# A helical minibinder against a Salmonella DUF4376 protein

The target was a DUF4376 domain-containing protein from Salmonella enterica: MGKKRATGVDGNPCWVDSLVINDIKKSKIQQIKAHRDDVTADYIVIDGNHFHSDANSRIQQMSLTRMGQAKQVPAGLMWQTKNNGLIELTNDIAAQFESVTMDHDMRLFANAQRHIAEVEALEDIQAVINYDYSSGWQP

The starting design was a minibinder of 72 residues: SKLIESIIQERFAILEQYLNAIKARPTALDFKNAKNTVEFIELLLKYVDNEKQREKRKALKEEYEKLYKAWQ

The two are predicted to dock like this:
Amino acid sequence: MGKKRATGVDGNPCWVDSLVINDIKKSKIQQIKAHRDDVTADYIVIDGNHFHSDANSRIQQMSLTRMGQAKQVPAGLMWQTKNNGLIELTNDIAAQFESVTMDHDMRLFANAQRHIAEVEALEDIQAVINYDYSSGWQP
Amino acid sequence: SKLIESIIQERFAILEQYLNAIKARPTALDFKNAKNTVEFIELLLKYVDNEKQREKRKALKEEYEKLYKAWQ
Repeated sequence: MGKKRATGVDGNPCWVDSLVINDIKKSKIQQIKAHRDDVTADYIVIDGNHFHSDANSRIQQMSLTRMGQAKQVPAGLMWQTKNNGLIELTNDIAAQFESVTMDHDMRLFANAQRHIAEVEALEDIQAVINYDYSSGWQP
Repeated sequence: SKLIESIIQERFAILEQYLNAIKARPTALDFKNAKNTVEFIELLLKYVDNEKQREKRKALKEEYEKLYKAWQ
């Protein structure tokens, strides 16, 4: 398992190939997980508005969820978006932060696991190198 | 509103935890979290008529600023 000896003319190539492909798979899987984490902490979408989903934004959004569910978001309260600048936050939007964030996190975890399973199933080194994990991250 | 005042009280407790962590061992992350908490409390205080909370916010913000200056 840990041997890295090069294959001779009549040698056993499978243990060298197994070590190389497993290292490349591990690297690809680390890239997939890093991308999941980046998208997770980027933004969520509610009514066409992109709200920050980094840890600090989420802490404040927990309070806004409570206010929105109680229908107590003050008239005129403005909140930052990534695509529409500052918008007036409604009760309906604020009430959705928790559930939309939960669905966002679950969807991204599932998509990462799908890509990881596909990478693990590959038997060709070049296929692992060329594996494209760009799909499935969008809401 | 009583809900907004309750949320502000919760955020005071969280801010005090960040400030205590900074006093024990300052980190850039704890300063960022403390600053964001002060700003959120300031936003909510625009909609609440509670002088004790305004005074507490002022005191905690001053404490934050002193710690930040010392860290620079």

The site comprised a helical stretch of the target from Asn56 to Ala70, with Asp54 just before it, followed by a loop from Gln72 to Leu77 and a strand bearing Trp79. The binder met this surface with its first two helices. All structures were computer models, and effects on binding were predicted by evaluating the modelled interfaces, without measurement. Each variant was compared with the parent sequence, the best design up to that point.

## Helix 2 and the target loop

The first variant combined A13E and Y47F. Binder Ala13 had no steady contact with the target, while Tyr47 lay against target Pro74 and Leu77. The result was a predicted gain, and both mutations were kept. Phe47 retained those neighbours and added Gly76, whereas Glu13 stayed clear of the target. A ring without a hydroxyl may suit this nonpolar loop, although neither mutation was tested alone.

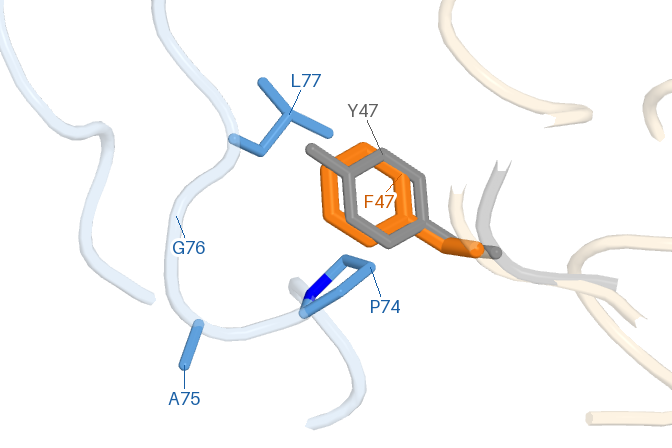
Y47F beside target Pro74, Ala75, Gly76 and Leu77, with the old side chain in gray, the new one in orange and target residues in blue. The close-ups each come from a single predicted structure, whose polar contacts are dashed; the text counts only contacts that most of the models share.

Next, F47Y restored the hydroxyl on that ring, while N36E replaced a binder residue that touched target Asn56 and made a backbone hydrogen bond to Gln60. Predicted binding was essentially unchanged, so the parent sequence stood. Tyr47 lost Gly76. Glu36 hydrogen-bonded to Asn56, as did binder Tyr18, but approached the like-charged target Asp54. Opposing effects may have cancelled.

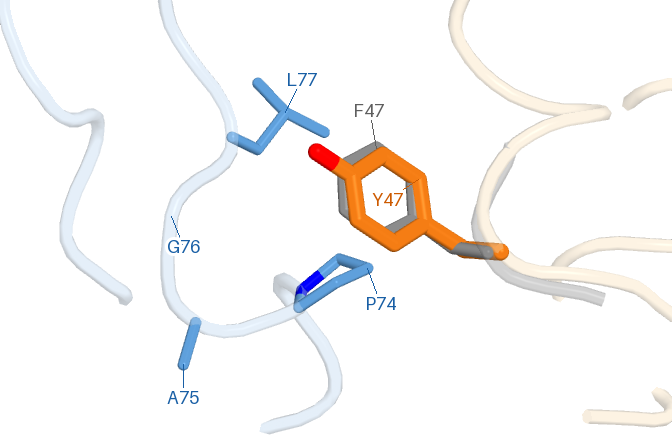
F47Y beside target Pro74, Ala75, Gly76 and Leu77.

## Helix 1 along the target helix

L3F and I7V altered neighbouring turns of the binder, where Leu3 touched target Arg66, Met67 and Gln72, and Ile7 touched Ser63 and Met67. Together they were predicted to impair binding severely. Phe3 reached Ala70, but Val7 only grazed the target, and binder Ser1 and Ile4 lost contacts with Gln72 and Met67, respectively. The larger ring may have prised this end of the helix away.

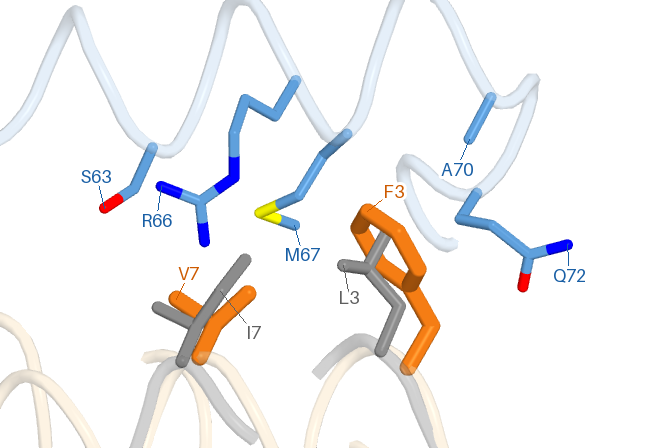
L3F and I7V with target Ser63, Arg66, Met67, Ala70 and Gln72.

R11Y was paired with L29V. In the parent model, binder Arg11 only brushed target Ile59 and Ser63, and Leu29 had no stable partner. This variant was predicted to improve binding and became the parent sequence. Tyr11 packed against Ile59, Gln60 and Ser63, hydrogen-bonding to Ser63 and the Ile59 backbone. Since Val29 made no steady contact, a ring fitting the target helix better than flexible arginine was the likelier explanation.

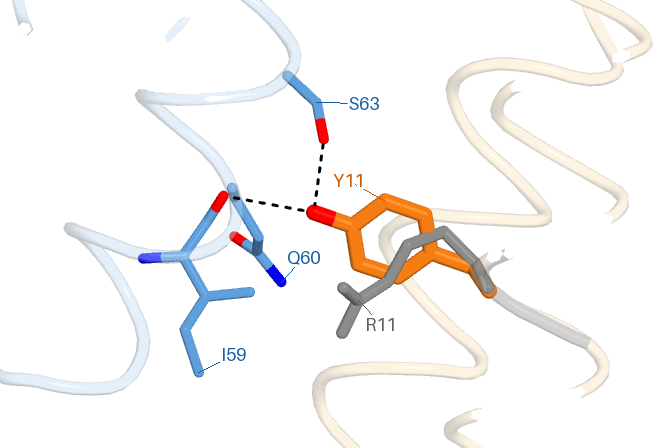
R11Y against target Ile59, Gln60 and Ser63.

## The centre of the site and its flanks

N36K and F40L changed binder Asn36, beside target Asn56 and Gln60, and Phe40, which spanned Gln60, Ser63, Leu64 and Trp79. A large predicted loss followed. Lys36 barely engaged the target, even the oppositely charged Asp54. Leu40 reached only Gln60 and Trp79, and binder Leu44 left Met67. Leucine probably underfilled the ring's space, though the lost backbone hydrogen bond at position 36 could also have mattered.

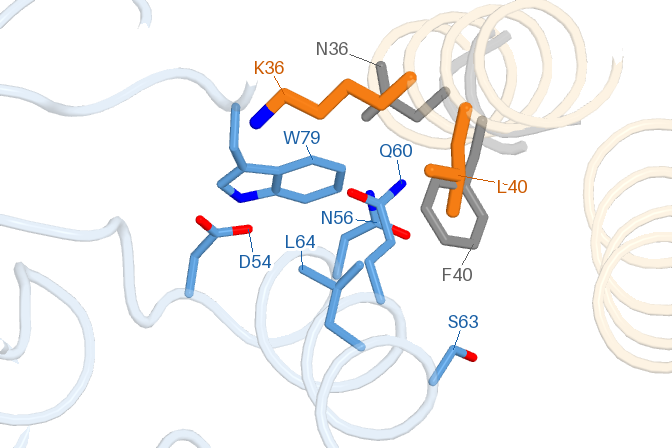
F40L and N36K with target Asp54, Asn56, Gln60, Ser63, Leu64 and Trp79.

Another variant changed the same central ring through F40Y, together with L3M and E10L. Binder Leu3 then rested on target Met67 and Gln72, and Glu10 formed a salt bridge with Arg66. Binding was predicted to suffer greatly. Tyr40 hydrogen-bonded to Ser63 but lost Leu64, and Leu10 could not replace the salt bridge. Met3 reached further, yet binder Ile4 and Leu44 both lost Met67. The new hydrogen bond apparently could not offset the disrupted packing and charge pairing.

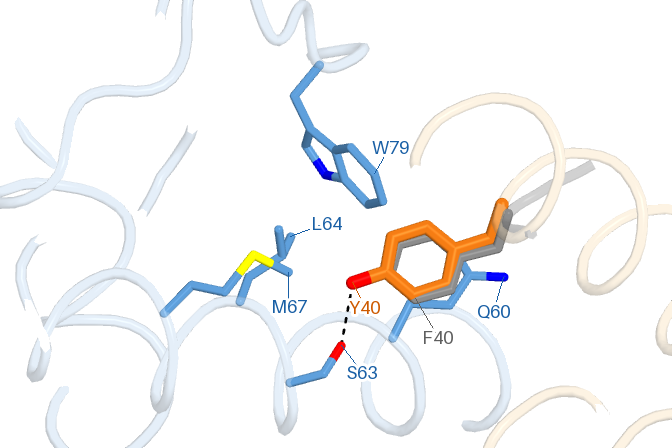
F40Y with target Gln60, Ser63, Leu64, Met67 and Trp79.

I4V and F47M involved two binder residues that shared target Pro74, with Ile4 also touching Met67 and Phe47 covering Gly76 and Leu77. The pair gave a large predicted loss. Val4 made only glancing contacts, and Met47 met Met67 and Pro74 but left the rest of the loop. Binder Leu3 and Leu43 also lost packing, suggesting that hydrophobic character was insufficient without the matching size and shape.

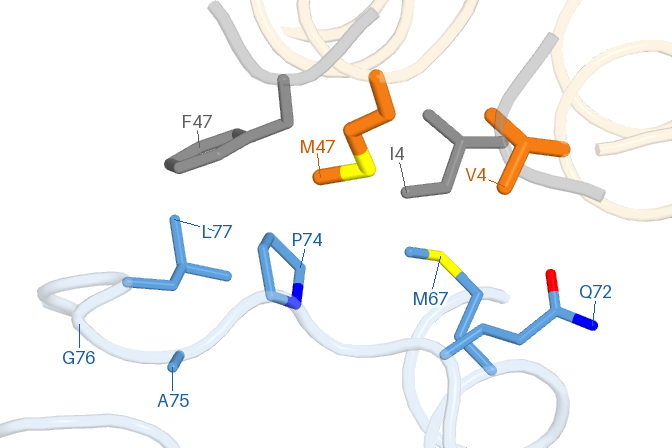
F47M and I4V with target Met67, Gln72, Pro74, Ala75, Gly76 and Leu77.

## The surface around target Ser63

I7V returned alongside Y11F, shortening the binder residue that lay on target Ser63 and Met67 and removing the hydroxyl that bonded to Ile59 and Ser63. The prediction was about level, and the parent sequence was retained. Val7 kept its partners, while Phe11 packed on Ile59, Gln60 and Ser63 without hydrogen bonds. The ring therefore seemed more important than its hydroxyl.

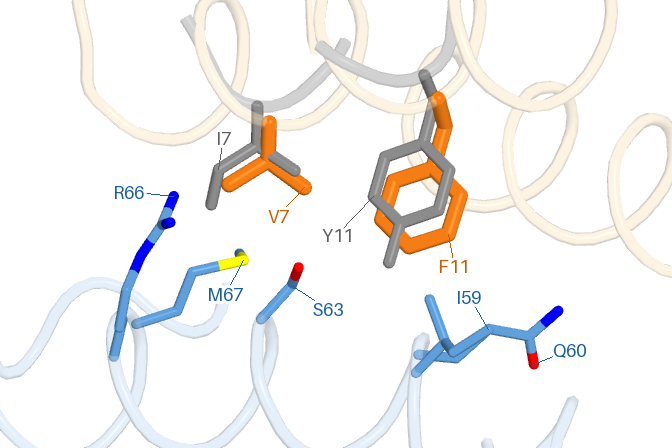
Y11F and I7V with target Ile59, Gln60, Ser63, Arg66 and Met67.

Y11H, F12L and N36E came next. Binder Tyr11 lay across target Ile59, Gln60 and Ser63, Phe12 had no steady contact, and Asn36 met Asn56 and Gln60. The combination brought a predicted gain, and all three mutations were carried forward. His11 packed on Ile59 and Gln60 and hydrogen-bonded to Ser63, while Leu12 remained outside the interface. Glu36 and binder Tyr18 hydrogen-bonded to Asn56, and binder Asn33 packed against it. This polar network may have helped despite nearby Asp54, but it had also appeared in the neutral N36E and F47Y variant, so credit remained uncertain.

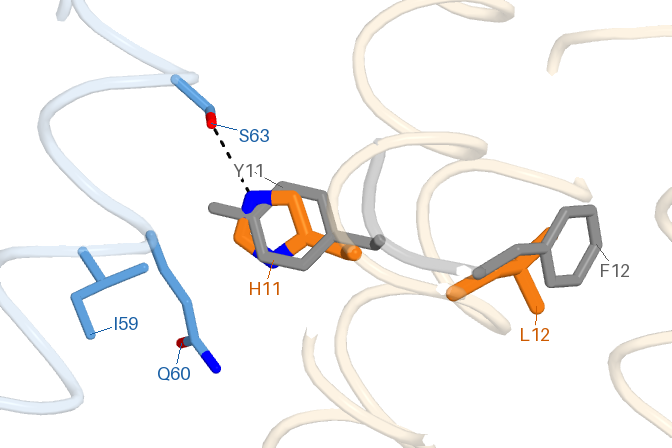
Y11H and F12L near target Ile59, Gln60 and Ser63.

H11Y reversed the histidine mutation beside target Ser63, accompanied by L3N and F47M. Binder Leu3 had covered target Met67 and Gln72, and Phe47 had covered Pro74 and Leu77. The predicted loss was large, and no reliable binding arrangement emerged, leaving no contacts to interpret. Because Tyr11 had been accommodated earlier, suspicion fell on the polar residue at position 3 and the missing ring at 47.

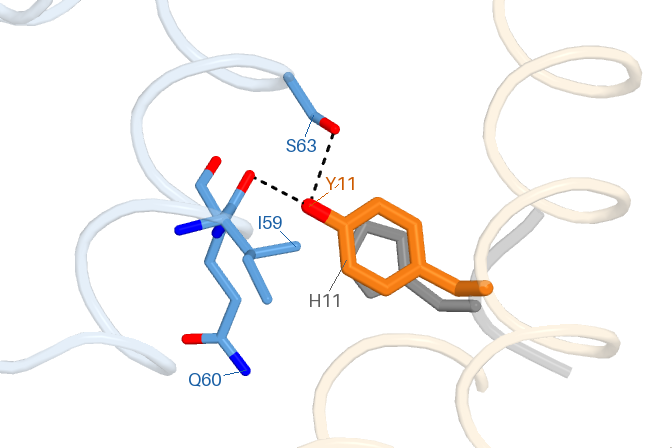
H11Y with target Ile59, Gln60 and Ser63.

I7W and H11M replaced binder Ile7, on target Ser63 and Met67, and His11, on Ile59, Gln60 and Ser63. These mutations were predicted to impair binding sharply, and the model could not place the binder confidently. Tryptophan may have been too bulky between the helices, while methionine offered neither a ring nor histidine's hydrogen bond.

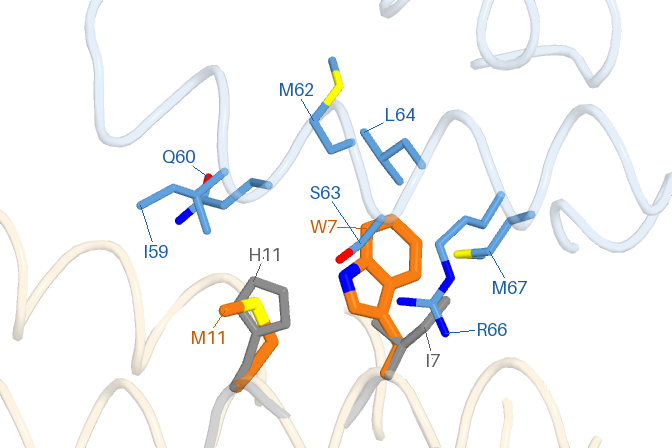
I7W and H11M, laid onto the parent's pose, with target Ile59, Gln60, Met62, Ser63, Leu64, Arg66 and Met67.

## Around target Asn56 and Arg66

L3E, Y18F and E36K changed binder Leu3, on target Met67 and Gln72, and both residues that hydrogen-bonded to Asn56. The outcome was a predicted loss. Glu3 formed a salt bridge with Arg66 and a backbone hydrogen bond to Gln72, but abandoned Met67, as did binder Leu44. Neither Phe18 nor Lys36 bonded to Asn56. The added charge pair seemingly failed to repay these losses.

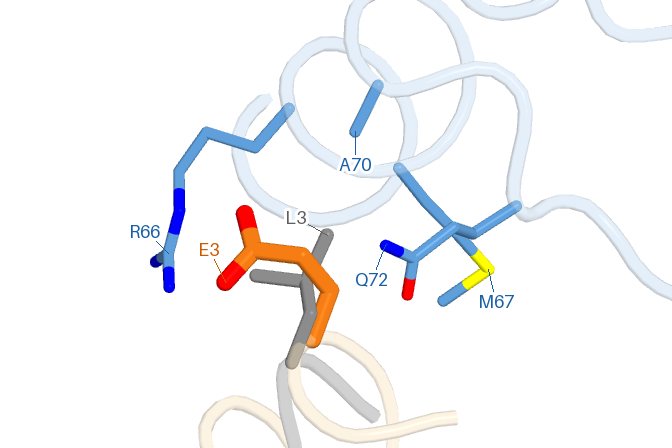
L3E with target Arg66, Met67, Ala70 and Gln72.

E10R was combined with N33D and T37I. Binder Glu10 paired with target Arg66, Asn33 rested on Asn56, and Thr37 skimmed Asn56 and Gln60. Predicted binding fell steeply. Arg10 made no stable contact, and binder Tyr18 lost its hydrogen bond, while Asp33 and Ile37 largely repeated their predecessors' contacts. Replacing an attraction to Arg66 with a like charge was a plausible cause.

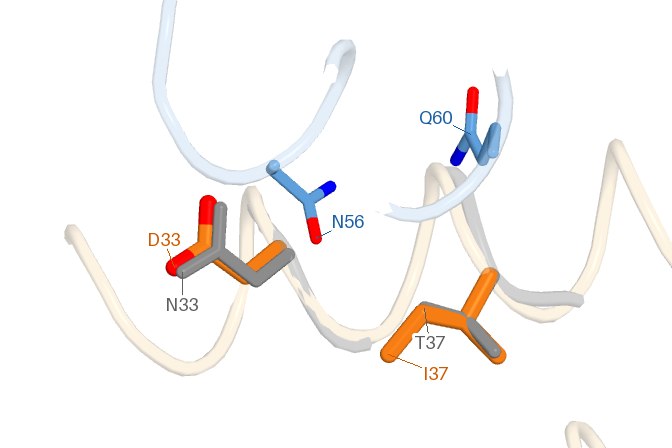
N33D and T37I beside target Asn56 and Gln60.

Y18F reappeared with E36T and F47L, altering the binder's hydrogen-bonding partners for target Asn56 and its ring over Pro74 and Leu77. This variant was predicted to impair binding. Phe18 and Thr36 made only faint contacts, Leu47 kept Pro74 alone, and binder Leu3, Ile4 and Leu43 each lost a packing partner. Both ends of the interface appeared to loosen.

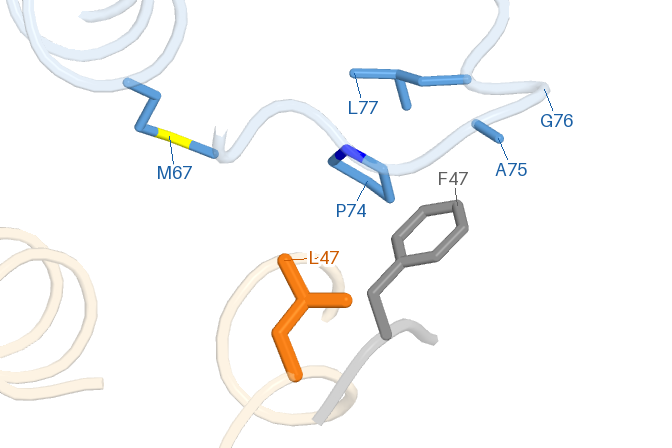
F47L with target Met67, Pro74, Ala75, Gly76 and Leu77.

## The binder's N-terminus and helix 3

S1N and I7V changed binder Ser1, which hydrogen-bonded to target Gln72, and Ile7, on Ser63 and Met67. There was no appreciable predicted change, and neither mutation was adopted. Both new residues preserved those contacts. This further tolerance of Val7 suggested that L3F, alone or in combination, had driven the earlier loss when paired with I7V.

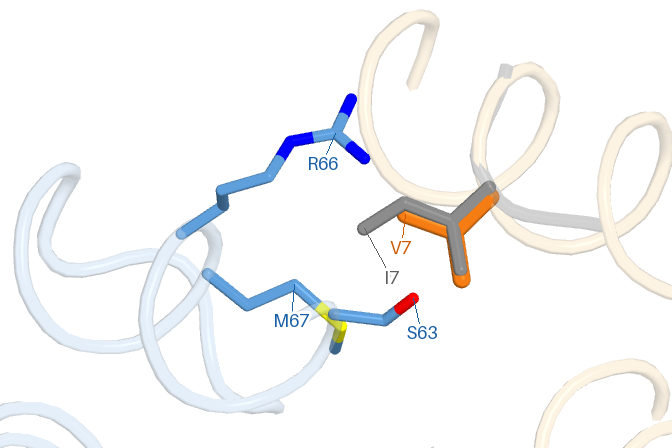
I7V with target Ser63, Arg66 and Met67.

K61R and W71Y lay in the binder's third helix, where neither original residue steadily touched the target. Predicted binding stayed about the same, and the parent sequence remained. The replacements were also outside the interface, consistent with a neutral outcome.

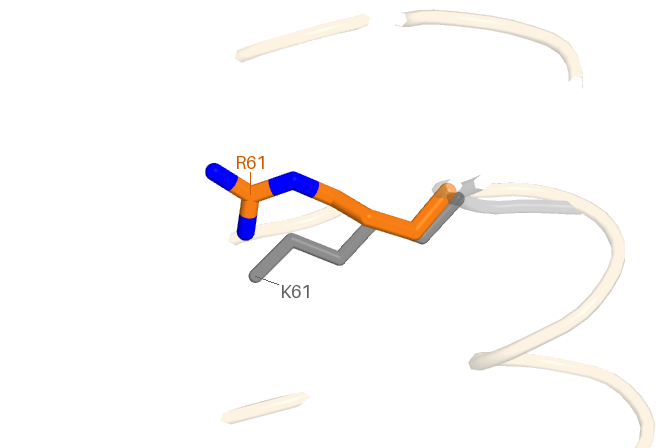
K61R, with no target residue close enough to be drawn.

## What the target favored

The best design carried R11H, F12L, A13E, L29V, N36E and Y47F. Its modelled interface was confident, and it showed a large predicted gain over the start.

Its sequence was: SKLIESIIQEHLEILEQYLNAIKARPTAVDFKNAKETVEFIELLLKFVDNEKQREKRKALKEEYEKLYKAWQ

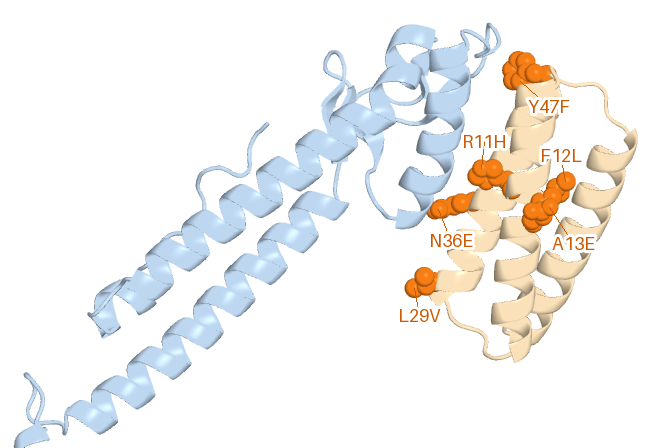
The final complex, with the target in pale blue, the binder in pale orange and side chains that differ from the start as orange spheres.

The predictions favored a closely fitted hydrophobic centre. Binder Phe40 covered target Leu64 and Trp79, supported by Leu43, while Leu3, Ile4, Ile7 and Leu44 gathered around target Met67. Binder position 7 also accepted valine. An aromatic ring suited position 47 over the target's Pro74 loop, with phenylalanine perhaps preferable, and another suited position 11 beside target Ile59 and Ser63, where the best design used histidine.

Around that centre, the models favored an acidic binder residue at position 10 facing target Arg66, and hydrogen-bonding partners for target Asn56, supplied by Tyr18 and Glu36. Mutations to avoid were those replacing Leu3 or Phe40, shortening Ile4, enlarging position 7, removing the ring at 47 or the acid at 10, or placing lysine at 36. Each was tested only in combination, so these cautions remained inferences from the predicted losses.